The target is a DNA repair protein from Bacteroidota.

Target sequence: MEKRLSLETLNNVAEIEIVYRKKVNCKVSERPQVTSSADTYEILMHYWNQDKIELLEEFKVLFLSRSNRVLQIIPLSQGGVTGTVADPRLILATALKVNACQLILTHNHPSGSLKPSRADEELTQRIKSAAAYHDIRLLDHLIVSSEGYYSFADEGNL

Starting binder sequence: SARDERLLREIEEHFARAEEYYARGEDRRVVREGARVLHAAAELEDDGARSEALSRLFAMLGRVLSEKPPGEARRLADLFVEFLSALSQ

In silico complex, binder last:
Amino acid sequence: MEKRLSLETLNNVAEIEIVYRKKVNCKVSERPQVTSSADTYEILMHYWNQDKIELLEEFKVLFLSRSNRVLQIIPLSQGGVTGTVADPRLILATALKVNACQLILTHNHPSGSLKPSRADEELTQRIKSAAAYHDIRLLDHLIVSSEGYYSFADEGNL
Amino acid sequence: SARDERLLREIEEHFARAEEYYARGEDRRVVREGARVLHAAAELEDDGARSEALSRLFAMLGRVLSEKPPGEARRLADLFVEFLSALSQ
Repeated sequence: MEKRLSLETLNNVAEIEIVYRKKVNCKVSERPQVTSSADTYEILMHYWNQDKIELLEEFKVLFLSRSNRVLQIIPLSQGGVTGTVADPRLILATALKVNACQLILTHNHPSGSLKPSRADEELTQRIKSAAAYHDIRLLDHLIVSSEGYYSFADEGNL
Repeated sequence: SARDERLLREIEEHFARAEEYYARGEDRRVVREGARVLHAAAELEDDGARSEALSRLFAMLGRVLSEKPPGEARRLADLFVEFLSALSQ
């Protein structure tokens, strides 16, 4: 225990600070409502740690209500989609338990590139297919940078 | 509410046990405690508290699974679902 900070403690500090700074704990009527990819990007830039967006690749999932209000923004991994954190089983088990009706996937490219990788495309399709069997809709996958975004939905690749 | 306060104490105990198991390399027990966290967090009425617990849970599971070869990570993810299902019975 003494040689490493607990996994829980390290993660709690980073994610708690992000959550508190982004005001995730607010009334339902005050939750942002998504109507477009531009709305999603604006919400994400408000909640994303701007100190890390150009330094570290982070994957996140947004859980949304049936009325497209963002319920939670959940970090999935650092270092890309090839990790096991983006496992469809974990994401969908959680979505079902918390009654999320819709999902948005998102991650940043520290380089500023908005070009999806083959891995991004494959993950998107895996999550979309898995979610559909549970009547959960994958609304979009956004690749973001400090200067803009790429939307799978807008580009016809969802 | 008093119910959410009880659930949050349970969640913190599960995280504390997971931390101890993680330090010992007992990954199956970390995942089991993770399933218990999700089970309790889903019952929270406070959206912010639920989001915080879920964020902590995914961070914990992500770290554990990312340290394993893909095959072992998949088995641990399957085990998480199995533990979660067992809690519903």

Every structure and every effect on binding described here is a computational prediction, not a measurement.

What does R56Y, in helix 3 of the starting binder, do? Predicted affinity hardly changes. The arginine has no lasting partner, while the tyrosine rests against target L7 in a shifted pose, to no evident benefit. The starting design remains the template, the best design so far and the basis for the next step.

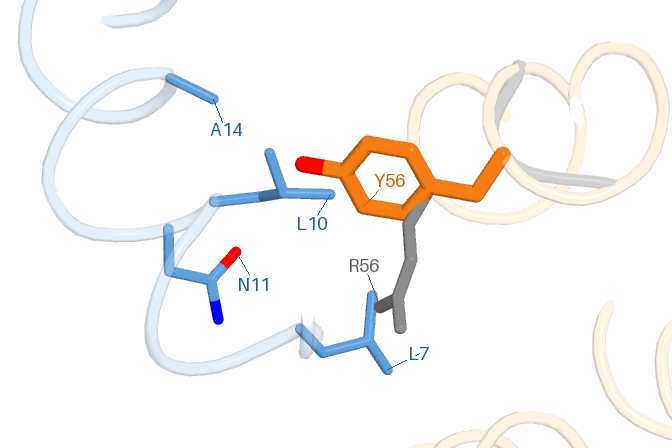
R56Y near target L7 and L10, with the old binder overlaid on the new pose; the old side chain is gray, the new one orange and target residues blue. Only one of the repeated predictions is pictured each time, with dashes for its possible hydrogen bonds; some don't hold up in repeat predictions, and the text doesn't count them.

How does the charge reversal E52K, also in helix 3, fare? The modelled interaction is about as strong as before. The glutamate only grazes target Y20, and the lysine finds no steady partner. The pose shifts and binder L84 loses its contact with target K97. The template is unchanged.

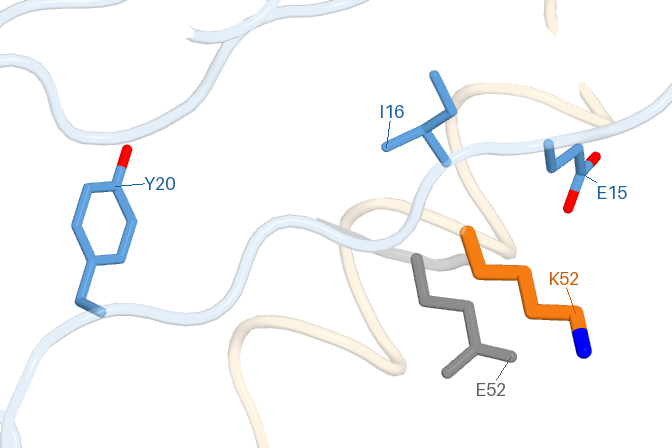
E52K beside target E15, I16 and Y20.

What follows from pairing A16P in helix 1 with R50K in helix 3? Together they are computed to be neutral, and neither is kept. Position 16 stays clear of the target. As the pose moves, position 50 retains its positive charge but trades packing against target V98 for a faint touch on Q72.

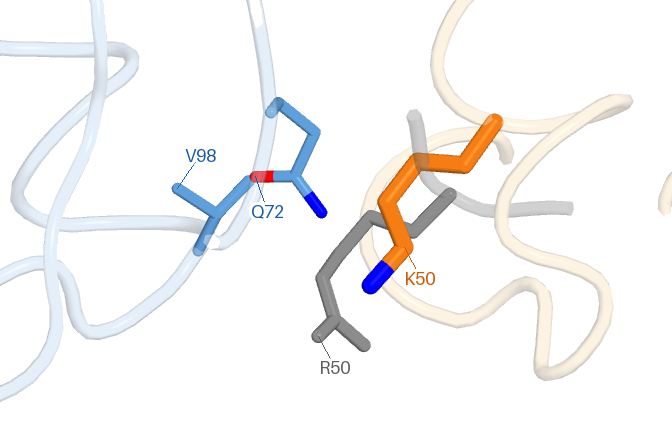
R50K with target Q72 and V98.

Does E12A in helix 1 make a difference? Predicted affinity stays level. Neither glutamate nor alanine makes steady contact with the target, which probably explains why removing the charge matters so little. The template stands.

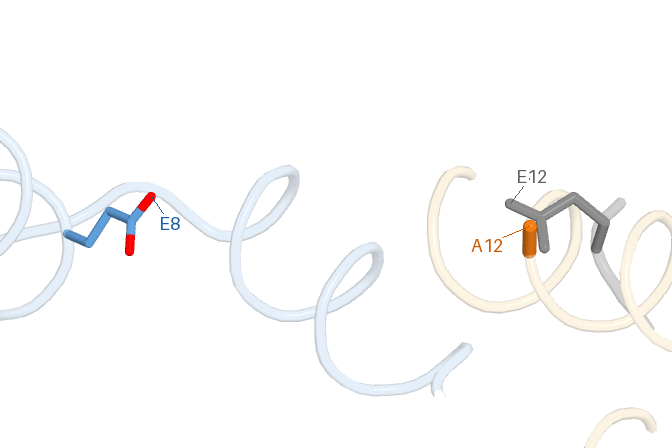
E12A near target E8.

What happens when E19M in helix 1 joins L84F in helix 4? The variant is a far poorer predicted binder and is dropped. In the template, E19 brushes target M1 and L84 lies against target K97. The variant cannot be placed reliably on the target, and this step cannot separate the two substitutions.

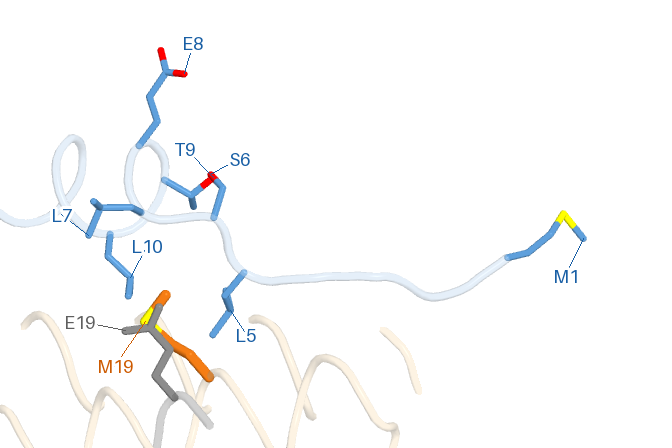
E19M near target M1 and L5 through L10.

How does the uncharged amide of E52Q compare? It leaves the modelled interaction essentially unaltered and is not adopted. A glancing contact with target Y20 gives way to equally light ones with E17 and R21. With negative, positive and neutral side chains faring alike, position 52 appears peripheral.

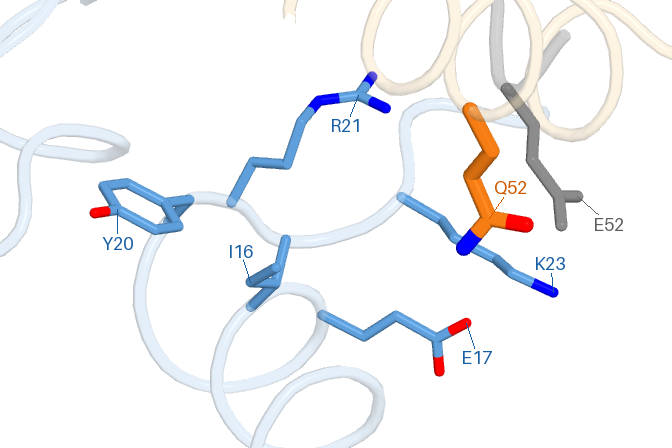
E52Q among target E17, Y20 and R21.

What is the effect of Y22R in helix 1? It is predicted neither to stabilize nor to destabilize the complex. The pose shifts, but neither side chain engages the target consistently, and the template stays the same.

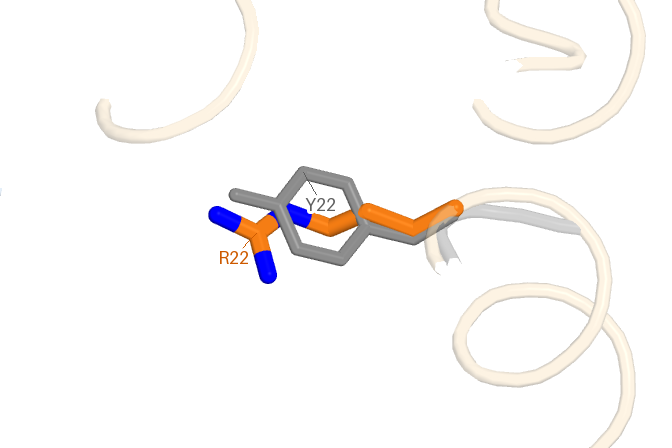
Y22R, with the old binder overlaid on the new pose and no target residue near enough to draw.

What do A59L and G62N do together in helix 3? Predicted affinity increases, and this variant becomes the template. G62 only skims target V85, whereas the asparagine hydrogen-bonds to the backbone of target L76. Position 59, previously without a partner, now lightly reaches target P75, S77 and Q78. The pose shifts, and binder L84 no longer packs against target K97. An amide satisfying a loop's backbone is a plausible source of the gain, though neither substitution is tested alone.

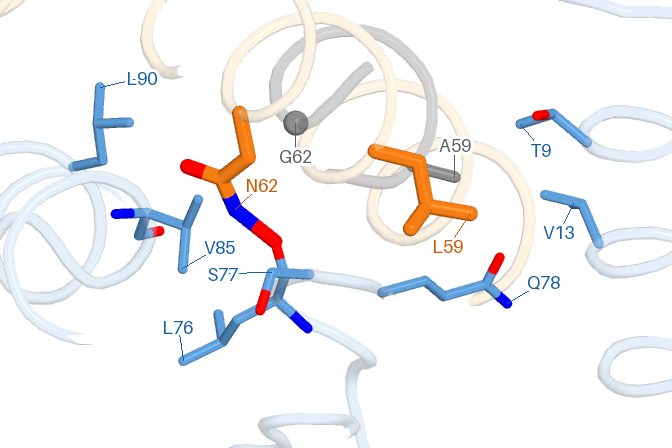
G62N and A59L near target L76, S77, Q78 and V85.

What about D47F with S51N, earlier in the same helix? The modelled interaction gets stronger, and both are carried forward. Binder position 47 gives up a salt bridge to target R31, and its new ring lies against target Y20, L71 and Q72. S51 makes only marginal contacts, but N51 hydrogen-bonds to target Y47 and the backbone of I73, with a further backbone hydrogen bond involving Q72. In the shifted pose, binder L54 moves from target T94 to Q72, and binder R50 comes close to the similarly charged target R31. Packing and hydrogen bonds along this target strand seem jointly to outweigh the lost salt bridge.

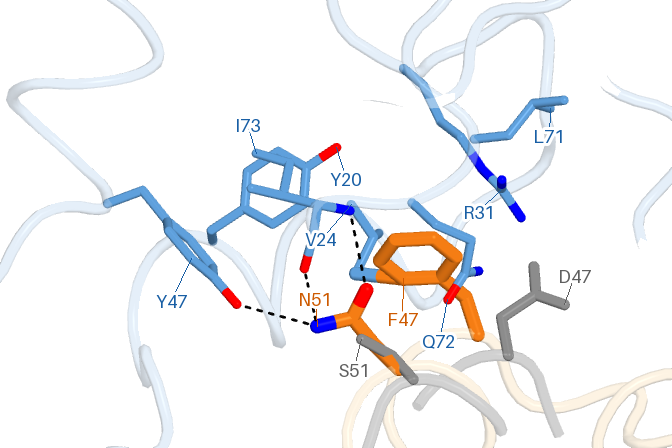
D47F and S51N with target Y20, R31, Y47, L71, Q72 and I73.

How does the new template respond to F47N and L65H, both in helix 3? Predicted affinity decreases sharply, so both are discarded. The pair removes the ring resting on target Y20, L71 and Q72, along with a leucine that grazes target D87 and L90. No trustworthy pose emerges. Losing nonpolar packing may be the cause, but either substitution could be responsible.

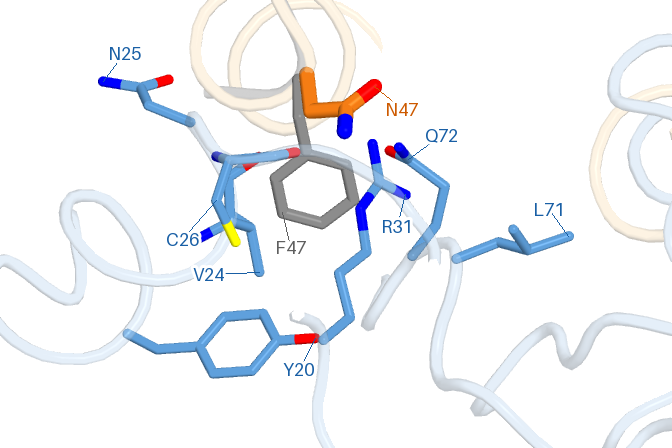
F47N overlaid on the earlier design's pose, near target Y20, V24, R31, L71 and Q72.

What does L84Y in helix 4 do? It is computed to be strongly unfavorable, and the template is retained. The leucine makes only slight contact with target A93 and K97, and the tyrosine variant has no dependable pose. Such light contacts do not explain so large a loss. An aromatic ring may fit poorly here, at the interface or within the binder, which would also agree with the earlier variant containing L84F.

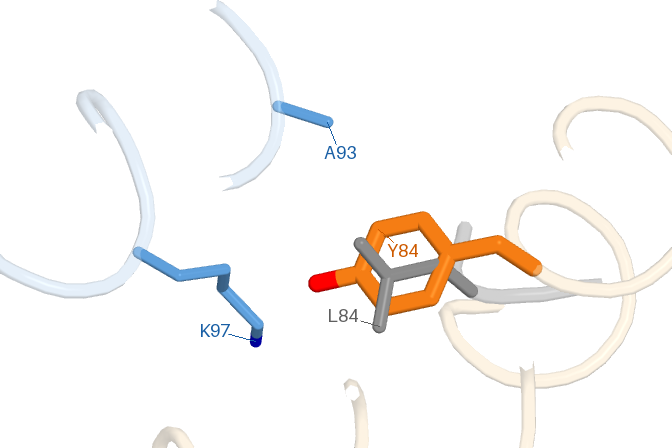
L84Y beside target A93 and K97.

How does L38F in helix 2 turn out? The modelled interaction gets much weaker, so leucine stays. L38 nestles against T94 and K97 on a target helix, whereas the phenylalanine variant has no well-defined placement. Both side chains are hydrophobic, which suggests that the ring's size or shape is the difficulty.

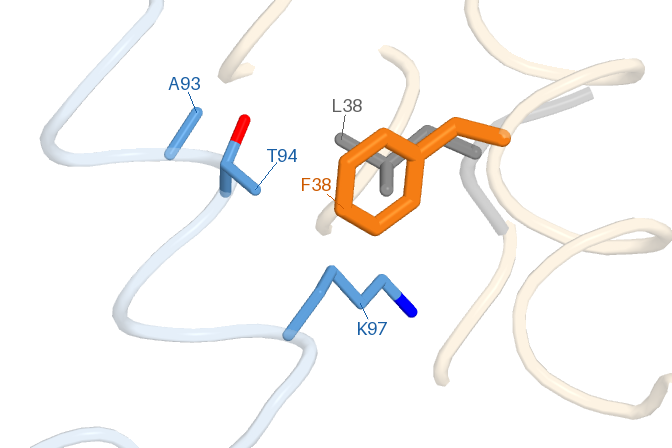
L38F facing target A93, T94 and K97.

What comes of R50Q in helix 3? It is predicted to stabilize the complex and enters the template. The arginine packs against target Q72 but sits near positively charged target R31. Glutamine removes that likely repulsion and hydrogen-bonds to Q72. Binder F47 also gains a backbone hydrogen bond with Q72, L54 returns from Q72 to target T94, and L65 settles against target L90. A neutral amide seems to suit this spot, consistent with the lack of gain when lysine preserved the charge in an earlier template.

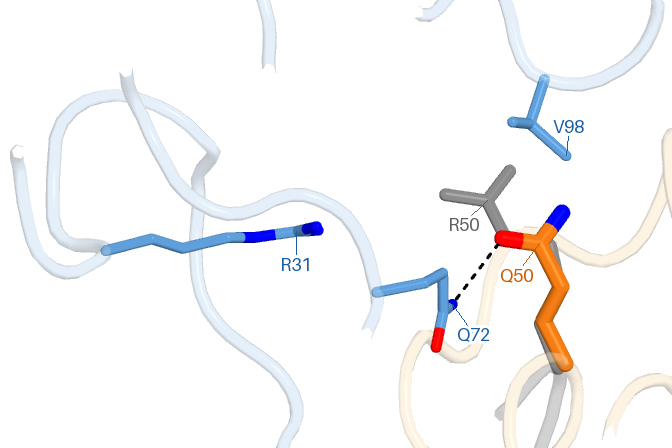
R50Q with target R31, Q72 and V98.

Does shortening the helix 1 glutamate with E12D matter? Predicted affinity is about the same, and the substitution is not kept. Position 12 again has no steady target partner. Binder N62 picks up a contact with target A86, without noticeable effect.

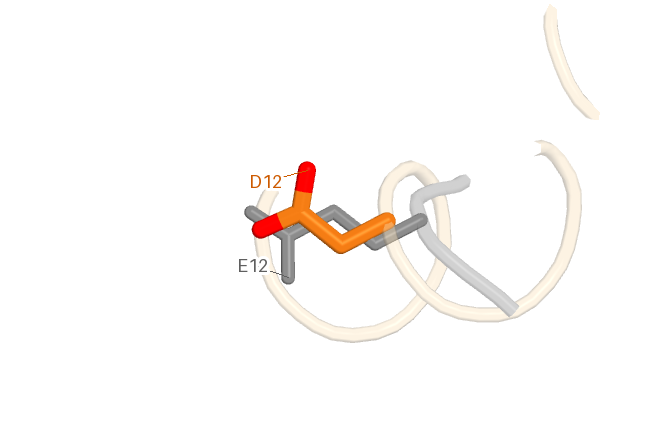
E12D, with no target residue near enough to draw.

What happens with F47L, an aliphatic side chain in place of the ring? This is a poorer predicted binder, and phenylalanine stays. The template's F47 spans target V24, R31, L71 and Q72 and makes a backbone hydrogen bond with Q72. Leucine packs only against R31, although it and binder G48 form backbone hydrogen bonds with target N25. The smaller side chain apparently cannot cover the same surface.

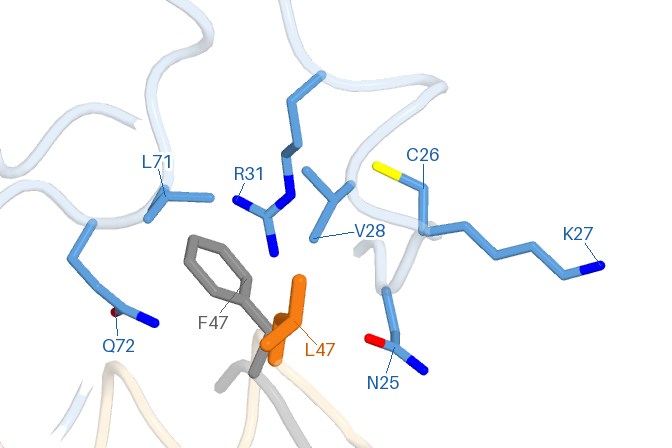
F47L near target N25, R31, L71 and Q72.

And the reverse exchange, L59F, further along helix 3? Predicted affinity increases, and the substitution is kept. Leucine lies against target P75 and Q78, phenylalanine against Q78 alone. Elsewhere, binder L38 gains packing with target A93, Q50 with Q72, and N62 with A86, while L65 leaves target L90. The ring's own contacts do not account for the gain, which may reflect better seating of the wider interface.

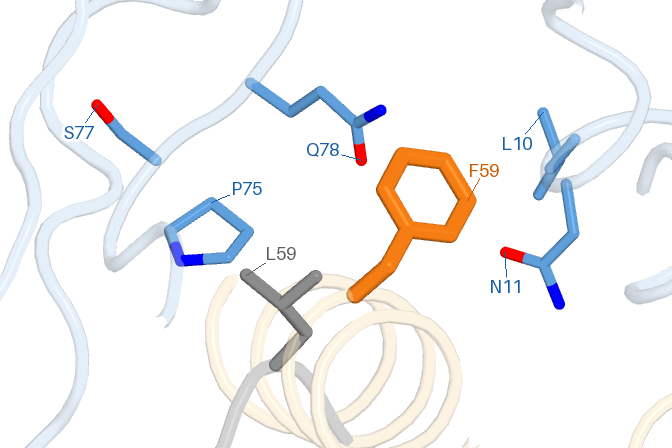
L59F near target P75, S77 and Q78.

This variant is the best overall. It carries D47F, R50Q, S51N, A59F and G62N, has a confidently modelled interface, and is a far better predicted binder than the starting design.

Final binder sequence: SARDERLLREIEEHFARAEEYYARGEDRRVVREGARVLHAAAELEDFGAQNEALSRLFFMLNRVLSEKPPGEARRLADLFVEFLSALSQ

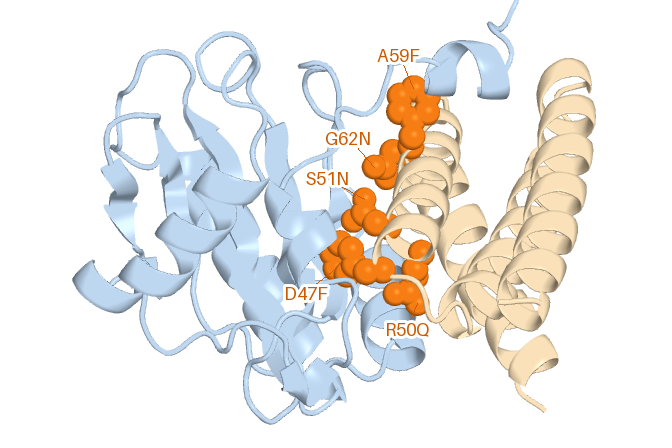
The final complex, with the target pale blue, the binder pale orange and side chains that differ from the start as orange spheres.

The predictions favor a binder whose helix 3 combines hydrophobic packing with neutral hydrogen-bonding groups. Binder F58, never varied, covers target I74, L76, A86, L90, I91 and T94, supported by binder L54, L61 and F80. Phenylalanine is preferred over leucine at binder position 47, against target V24, R31, L71 and Q72, and at 59, against target Q78. Amides suit binder positions 50, 51 and 62, reaching target Q72 and the backbones of I73 and L76, though the asparagines arrive only in paired substitutions. Binder D78, also unvaried, forms a salt bridge with target R89.

Near target A93 and K97, the predictions favor keeping leucine at binder positions 38 and 84 and avoiding aromatic rings there. They also argue against a positive charge at binder position 50, close to target R31. The substitutions tried at binder positions 12, 22, 52 and 56 make little predicted difference.